# Side-chain recognition between a minibinder and a DUF4773 domain

The target was a DUF4773 domain-containing protein from Bdelloidea.

Target sequence: MFYPFLFLIALNIATISSYETKPNWSGTFNVTPLCNRDVCCCLSGEVNVKEIAYFFMTLSGKLVGQCNGLSTFFLPAIKPSTFSTKLPIVGVMNLSEDSTLVTVESPLGTHCNGRAVRKS

Starting minibinder sequence: GKIKLPNVKIEVDYENKEIKVKNFKSLDEALDVGFAILMKIKELGLEELFDKIDGMDIEPEKNDKGEEVYKIEIEMPKEYLDILADIIKDLFN

Backbone model:
């Protein structure tokens, strides 16, 4: 007599697996300590990710450290449909499954990696 | 580097406050050009135009041969249409 019950459990499990979360890149993120400012160009303070339109976004914020005199950045981008995207020069940006944490894998080494947490 | 897409057409509709960039063969091609437009605005130091974009979408349509093609539609106030149209034209010339 377990077949009807097992079918219902299996159906619910399959339904849950079909509802993947979608990435939400837009919002404001607070940079947390990770990047070594003595040798790297690092994000600082708040990073704003603003949706321009359905397919596009801008990233902006402040820089500290070895940034060749730059103290701010502004970068348009294609809005990713996935939780990971590669941006030229910046590296690989990763968004957590709940869209609350962004990490940046620097091409210059792990000591230049970035991290930011979504501001509520 | 100029974009070499000879079939792409740029239309300015002052009445409807739009620029249409038409006849892309794929969504990816339209996305690449849309990104190039935004990068050109930044390169020219005209970032204030980002706040004037009321809409920017990519939509499928049928061409005269019945083929599915894509267009970029950019909505903005009339006074900015010529500036953006010139920026876009410069990408292709």
């Amino acid at each position: 007599m377990f077949y009807p019950f097992l079918f219902l459990i299996a159906l619910n499990i399959a339904t849950i697996s079909s509802y993947e979360t979608k990435p939400n890149w837009s919002g404001t993120f607070n940079v947390t300590p990770l990047c070594n400012r003595d040798v790297c160009c690092c994000l600082s303070g708040e990073v704003n990710v603003k949706e321009i339109a359905y397919f596009f976004m801008t990233l902006s914020g402040k820089l500290v450290g070895q940034c060749n005199g730059l103290s701010t950045f502004f970068l348009p981008a294609i809005k990713p449909s996935t939780f990971s995207t590669k941006l030229p020069i910046v590296g690989v940006m990763n968004l957590s499954e709940d869209s609350t944490l962004v990490t940046v894998e620097s091409p210059l080494g792990t000591h230049c990696n970035g991290r930011a947490v979504r501001k509520s | 580097g100029k974009i070499k897409l000879p079939n792409v057409k740029i239309e300015v509709d002052y009445e409807n406050k739009e620029i249409k960039v038409k006849n892309f063969k794929s969504l990816d091609e339209a996305l690449d050009v849309g990104f190039a437009i935004l990068m050109k605005i930044k390169e020219l130091g005209l970032e204030e135009l980002f706040d004037k974009i009321d809409g920017m979408d990519i939509e499928p349509e049928k061409n005269d041969k019945g083929e599915e093609v894509y267009k970029i539609e950019i909505e903005m106030p009339k006074e900015y249409l010529d500036i953006l149209a010139d920026i876009i034209k410069d990408l292709f010339n």

Nothing here was tested at the bench: the structures and all changes in binding are a model's predictions.

## Strand 3 and helix 1

Round 1 introduced Ile58Met into strand 3 of the starting binder, and computed binding went down. The isoleucine had rested against the target's Phe55, whereas the methionine variant could not be placed on the target with confidence. Both residues are hydrophobic, but isoleucine is branched, stiff and well suited to a strand, so a flexible chain may have given the aromatic ring poorer support. The starting design remained the current lead.

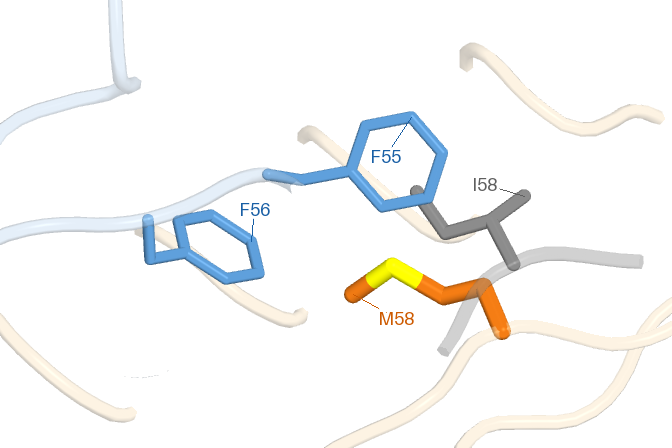
Ile58Met is shown near the target's Phe55 and Phe56, with the old side chain in gray, the new one in orange and target residues in blue. Throughout, dashed lines are the polar contacts of just the one model drawn; some don't hold up in repeat predictions, and the text doesn't count them.

In round 2, Met39Lys in helix 1 lowered computed binding. The methionine had lain against the target's Pro76, and with lysine there was no reliable model of the complex. A proline ring offers nothing to balance a charge, which may have made it a poor neighbor for lysine. Methionine was retained.

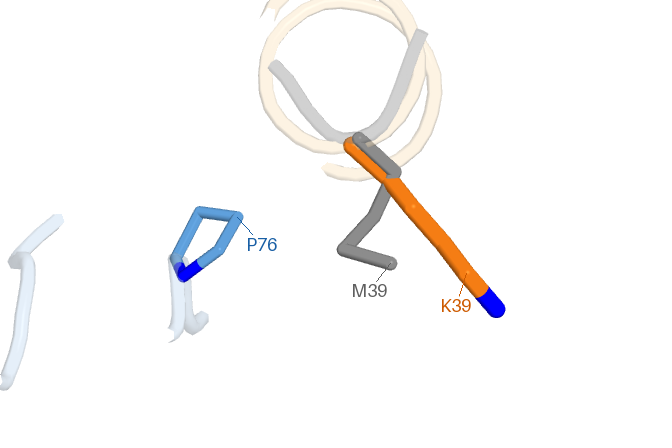
Met39Lys is shown beside the target's Pro76.

Round 3 made the substitution Phe35Leu, also in helix 1, and computed binding rose sharply. Leucine touched the target's Pro76, Ala77 and Ile78, just as phenylalanine had, so the identity of the partners did not explain the gain. Possibly the smaller side chain fitted this stretch of strand more comfortably than a rigid ring and let the helix sit better. The Leu35 variant became the current lead.

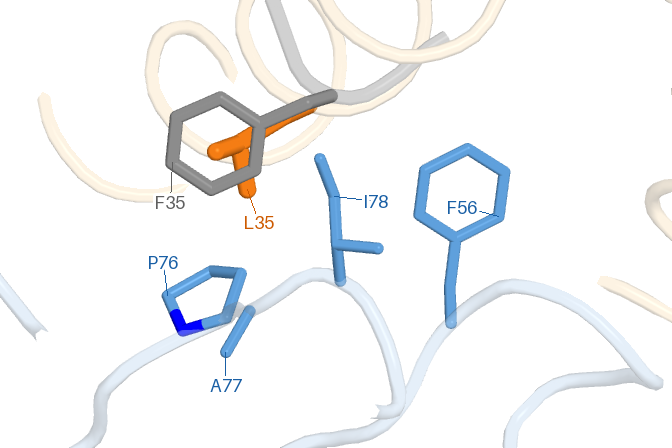
Phe35Leu is shown with the target's Phe56, Pro76, Ala77 and Ile78.

With Asp57Leu, in strand 3, round 4 brought a large fall in computed binding. The aspartate had only grazed the target's Ala53 and Tyr54, and leucine made no lasting contact at all. Elsewhere, the binder's Leu27 lost its packing against the target's Phe55. The new hydrophobic group thus found no partner, and the distant loss suggested a shift in how the binder sat. The substitution was discarded.

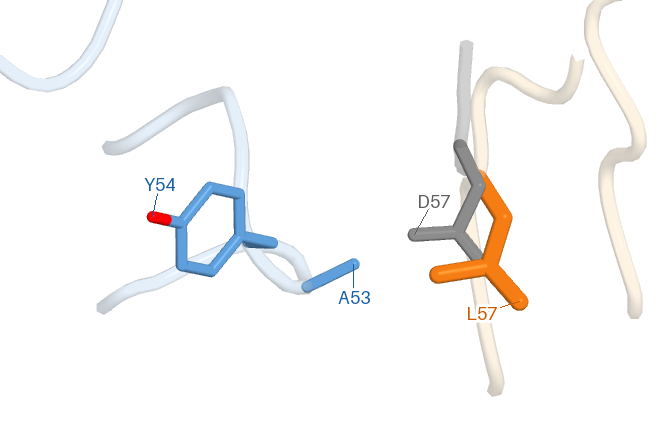
Asp57Leu is shown near the target's Ala53 and Tyr54.

## The hydrophobic face of helix 1

Computed binding went down in round 5, which tested Leu31Met. Leucine had bridged the target's Phe55, Phe56 and Ile78, while methionine kept Phe55 and Ile78 but no longer reached Phe56. The forked end of leucine probably filled the space among these side chains better than an unbranched chain did. The current lead was unchanged.

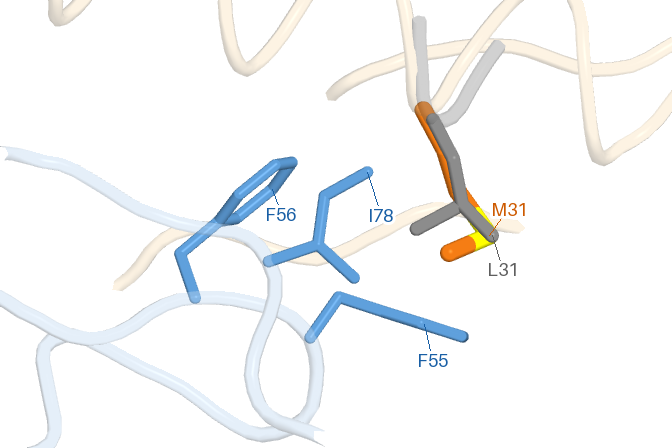
Leu31Met is shown among the target's Phe55, Phe56 and Ile78.

Round 6 combined Leu27Phe, Leu31Ile and Leu38Phe, and computed binding dropped steeply. In the current lead, Leu27 had met the target's Phe55, Leu31 had met Phe55, Phe56 and Ile78, and Leu38 had met Ile52, Phe56 and Pro76. The variant had no dependable bound position. Added rings and altered branching may have spoiled the fit of an already hydrophobic face, though no one substitution could be blamed. The leucines stayed.

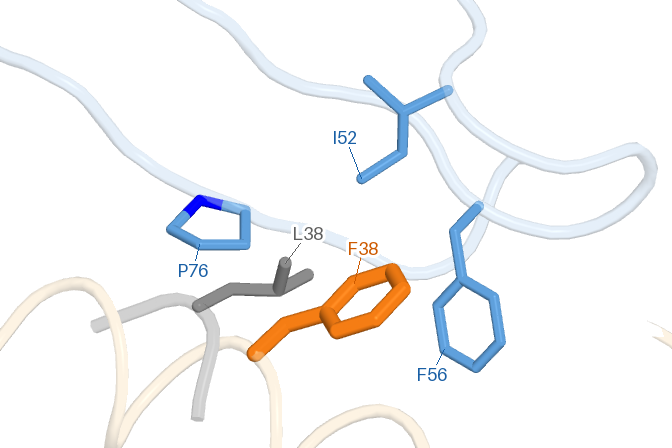
Leu38Phe is shown with the target's Ile52, Phe56 and Pro76.

Leu31Tyr, tried alone in round 7, also sent computed binding far down. Tyrosine lay against the target's Phe56 and Ile78 but gave up Phe55. Other contacts moved too: the binder's Leu35 gained the target's Phe56 and its Ile53 gained the target's Ile52, while Leu27 parted from the target's Phe55 and Glu47 from the target's Phe74. The large ring appeared to have displaced the binder. Like methionine, tyrosine covered only part of what leucine had covered, and it was not kept.

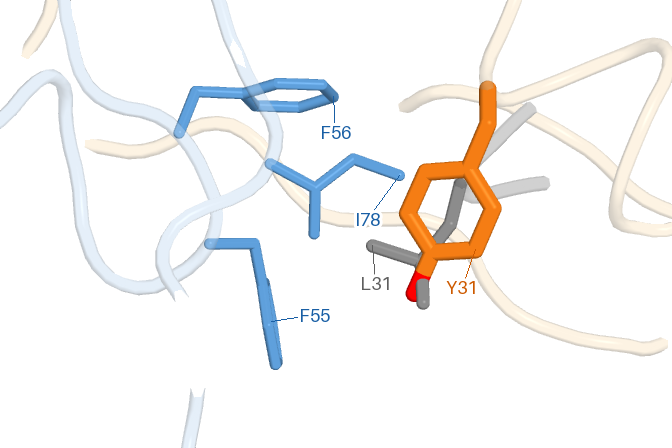
Leu31Tyr is shown among the target's Phe55, Phe56 and Ile78.

Round 8 tested Gly34Leu, and the result was a large decrease in computed binding. The glycine had made only glancing contact with the target's Phe56, and the leucine variant could not be docked convincingly. A position with little contact is not necessarily spare room: the absence of a side chain may have been what allowed helix 1 to approach the ring. Glycine was retained.

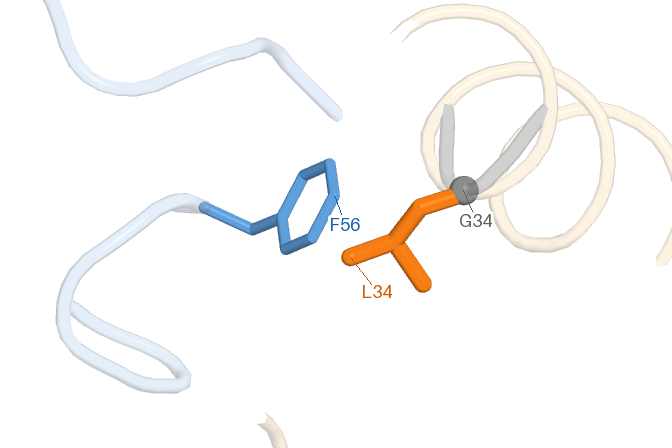
Gly34Leu is shown near the target's Phe56, with the variant laid onto the earlier design's pose.

## Helix 2 and the adjoining helix 1 surface

In round 9, Glu47Arg in helix 2 raised computed binding. Arginine lay against the target's Phe74, as glutamate had. In addition, the binder's Lys42 formed a hydrogen bond to the backbone of that same Phe74, and the binder's Phe50 gained contact with the target's Thr58. A flat, positively charged guanidinium group generally suits an aromatic face better than a carboxylate does, and it may have helped this edge of the interface settle. Arg47 joined Leu35 in the current lead.

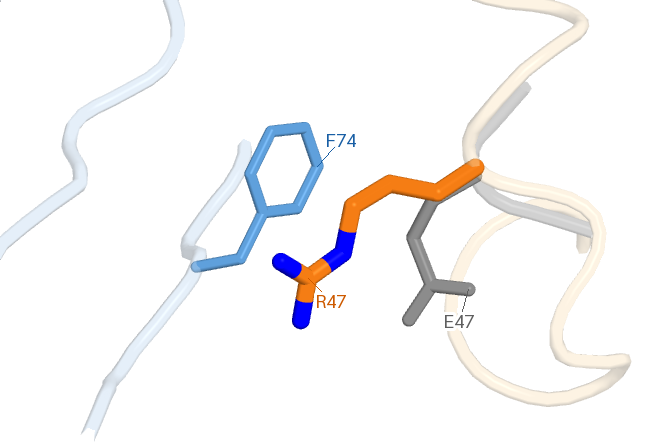
Glu47Arg is shown beside the target's Phe74.

Round 10 brought together Leu27Val, Gly34Pro and Leu38Met, and computed binding fell a long way. No trustworthy complex emerged, leaving it uncertain what became of the binder's contacts with the target's Phe55 at position 27, Phe56 at position 34, and Ile52, Phe56 and Pro76 at position 38. Proline was a plausible culprit, since it disrupts a helix's hydrogen bonding and adds bulk where glycine had none. The shorter valine and more flexible methionine could also have contributed. None was carried forward.

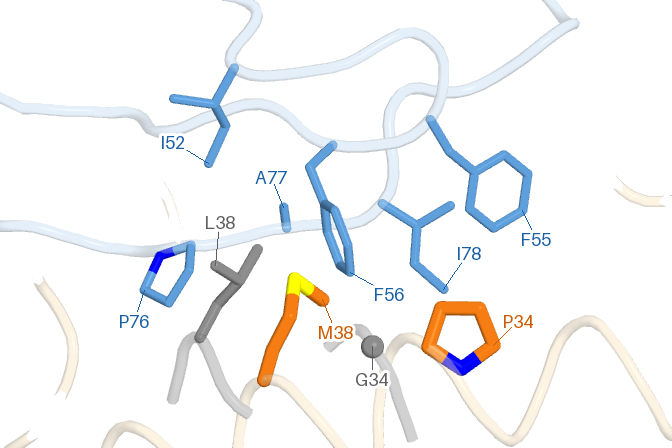
Leu38Met and Gly34Pro are shown with the target's Ile52, Phe55, Phe56, Pro76, Ala77 and Ile78.

The set of Leu27Tyr, Leu31Tyr and Leu38Val in round 11 drove computed binding down heavily. The leucines had together covered the target's Ile52, Phe55, Phe56, Pro76 and Ile78, and without them the binder's placement was uncertain. Tyr31 had already been costly alone, so this result said little about Tyr27 or Val38 individually. The current lead stood.

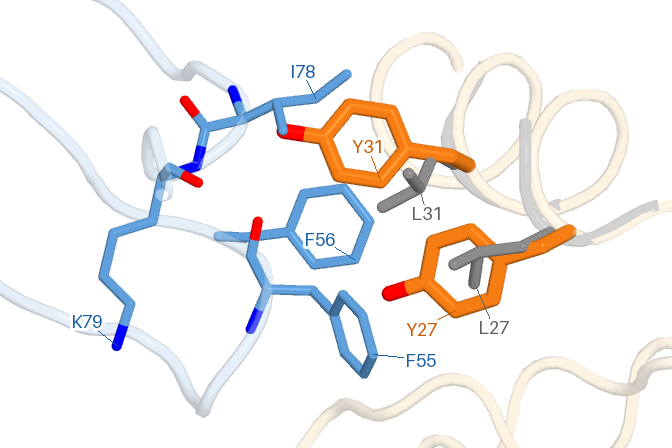
Leu31Tyr and Leu27Tyr are shown near the target's Phe55, Phe56, Ile78 and Lys79, with the variant laid onto the earlier design's pose.

Round 12 tested Phe50Leu in helix 2, and computed binding declined. The phenylalanine had spanned the target's Ile52, Thr58, Phe74 and Pro76, whereas leucine touched only Phe74. The exchange that had helped at position 35 was therefore harmful here, probably because this site needed the breadth of a ring to reach across the target's strands. Phe50 was kept.

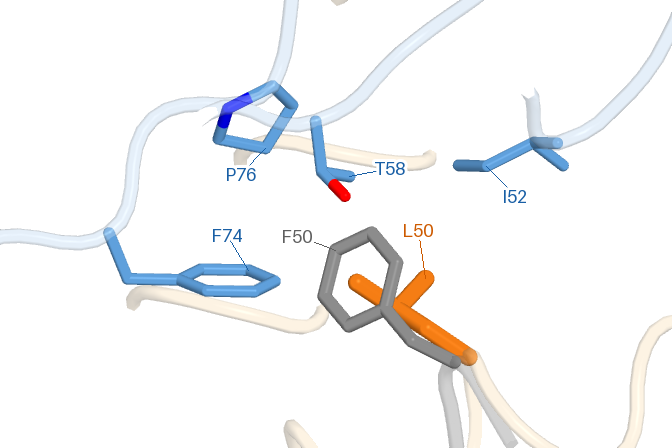
Phe50Leu is shown with the target's Ile52, Thr58, Phe74 and Pro76.

## The central patch and its surroundings

Round 13 joined Asp32Gln and Lys42Asn in helix 1 with Met56Phe in strand 3, and computed binding went up. Gln32 merely brushed the target's Ile78, as aspartate had. Asn42 preserved the hydrogen bond to the backbone of the target's Phe74 and the contact with Pro76, although it no longer packed against Phe74. The binder's new Phe56 kept methionine's contact with the target's Phe56 and also reached the target's Ile52. Broader hydrophobic packing may have helped, as may the removal of charges beside a nonpolar surface, but these effects were not separated. All three substitutions entered the current lead.

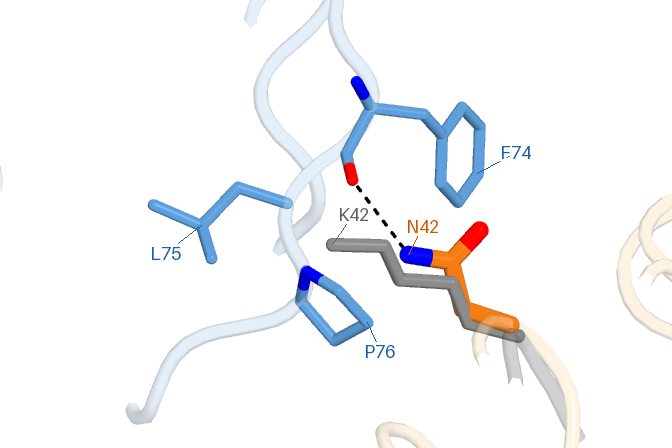
Lys42Asn is shown beside the target's Phe74, Leu75 and Pro76.

Lys4His, in a binder loop, left computed binding essentially level in round 14. Neither residue held a persistent contact with the target, consistent with a position outside the interface. The binder's Met39 lost its packing against the target's Leu75, without an evident cost. The current lead kept Lys4.

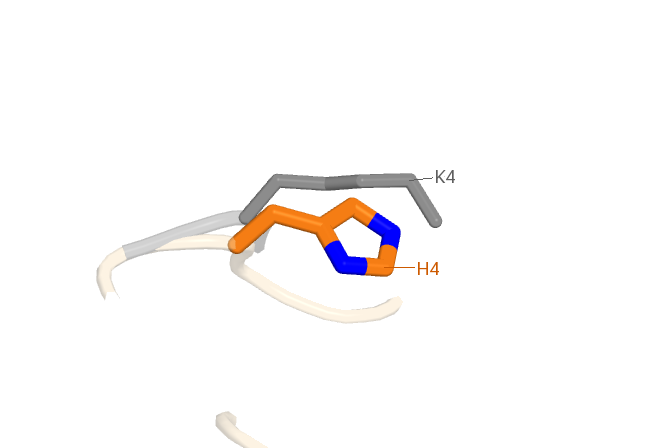
Lys4His is shown with no target residue close enough to be drawn.

In round 15, the binder substitutions Gly34Ala, Leu35Ile and Phe56Met together produced a large drop in computed binding. Gly34 had skimmed the target's Phe56, Leu35 had rested on Pro76, Ala77 and Ile78, and the binder's ring at position 56 had met the target's Ile52 and Phe56. The variant's bound position could not be established. Every design with a side chain at position 34 had fared much worse, so even a methyl group may have crowded the site, but the altered branching at 35 and the lost ring at 56 were also possible causes. The set was discarded.

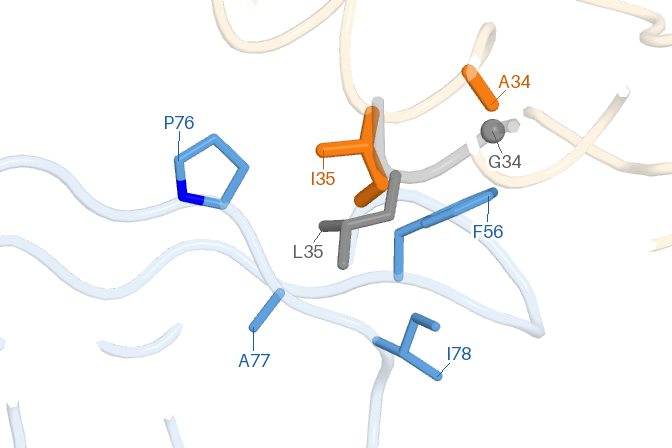
Leu35Ile and Gly34Ala are shown with the target's Phe56, Pro76, Ala77 and Ile78.

Round 16 made the substitution Lys22Arg in strand 2, and computed binding hardly moved. Neither side chain engaged the target in a sustained way, and the positive charge was conserved, so there was little reason to expect a difference. Lys22 stayed.

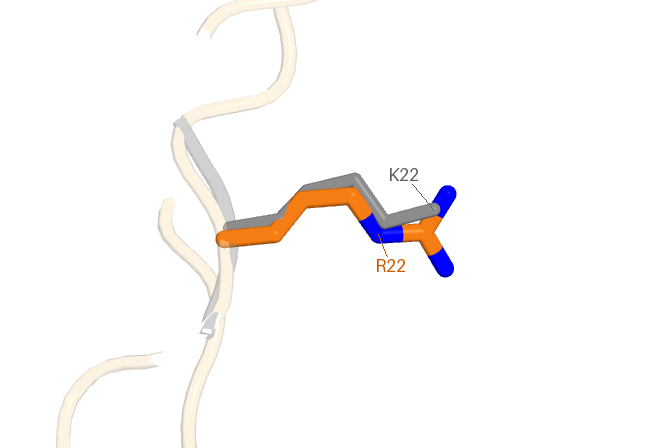
Lys22Arg is shown with no target residue near enough to appear.

## The interface as a whole

The best design was the one from round 13, carrying Asp32Gln, Phe35Leu, Lys42Asn, Glu47Arg and Met56Phe. Its computed binding was far above that of the starting design, and its interface was predicted with confidence.

Final minibinder sequence: GKIKLPNVKIEVDYENKEIKVKNFKSLDEALQVGLAILMKINELGLRELFDKIDGFDIEPEKNDKGEEVYKIEIEMPKEYLDILADIIKDLFN

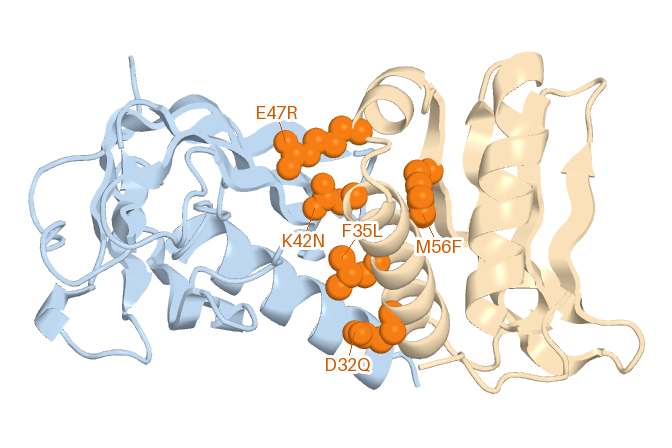
The whole final complex is shown with the target in pale blue, the binder in pale orange and the side chains that differ from the start as orange spheres.

The predictions favored a closely fitted hydrophobic surface over the target's Ile52, Phe55, Phe56 and the stretch from Phe74 to Ile78. Binder helix 1 carried much of it, with leucines at 27, 31, 35 and 38 and methionine at 39. The preferences for Leu31, Leu35 and Met39 rested on single substitutions, while Leu27 and Leu38 were varied only in combinations. Position 34, facing the target's Phe56, did best as glycine.

Around that helix, the models favored a broad aromatic ring at binder position 50, a branched isoleucine at 58 against the target's Phe55, and arginine over glutamate at 47 beside the target's Phe74. A hydrogen-bond partner at binder position 42 for the Phe74 backbone and a phenylalanine at binder position 56 belonged to the best design, though neither was tested alone.

The predictions argued against rings at binder positions 31 and 35, bulk at 34, lysine at 39, methionine at 31 or 58, a smaller side chain at 50, and leucine in place of Asp57. Hydrophobic character alone was not enough, since each part of this surface appeared to favor a particular size and shape.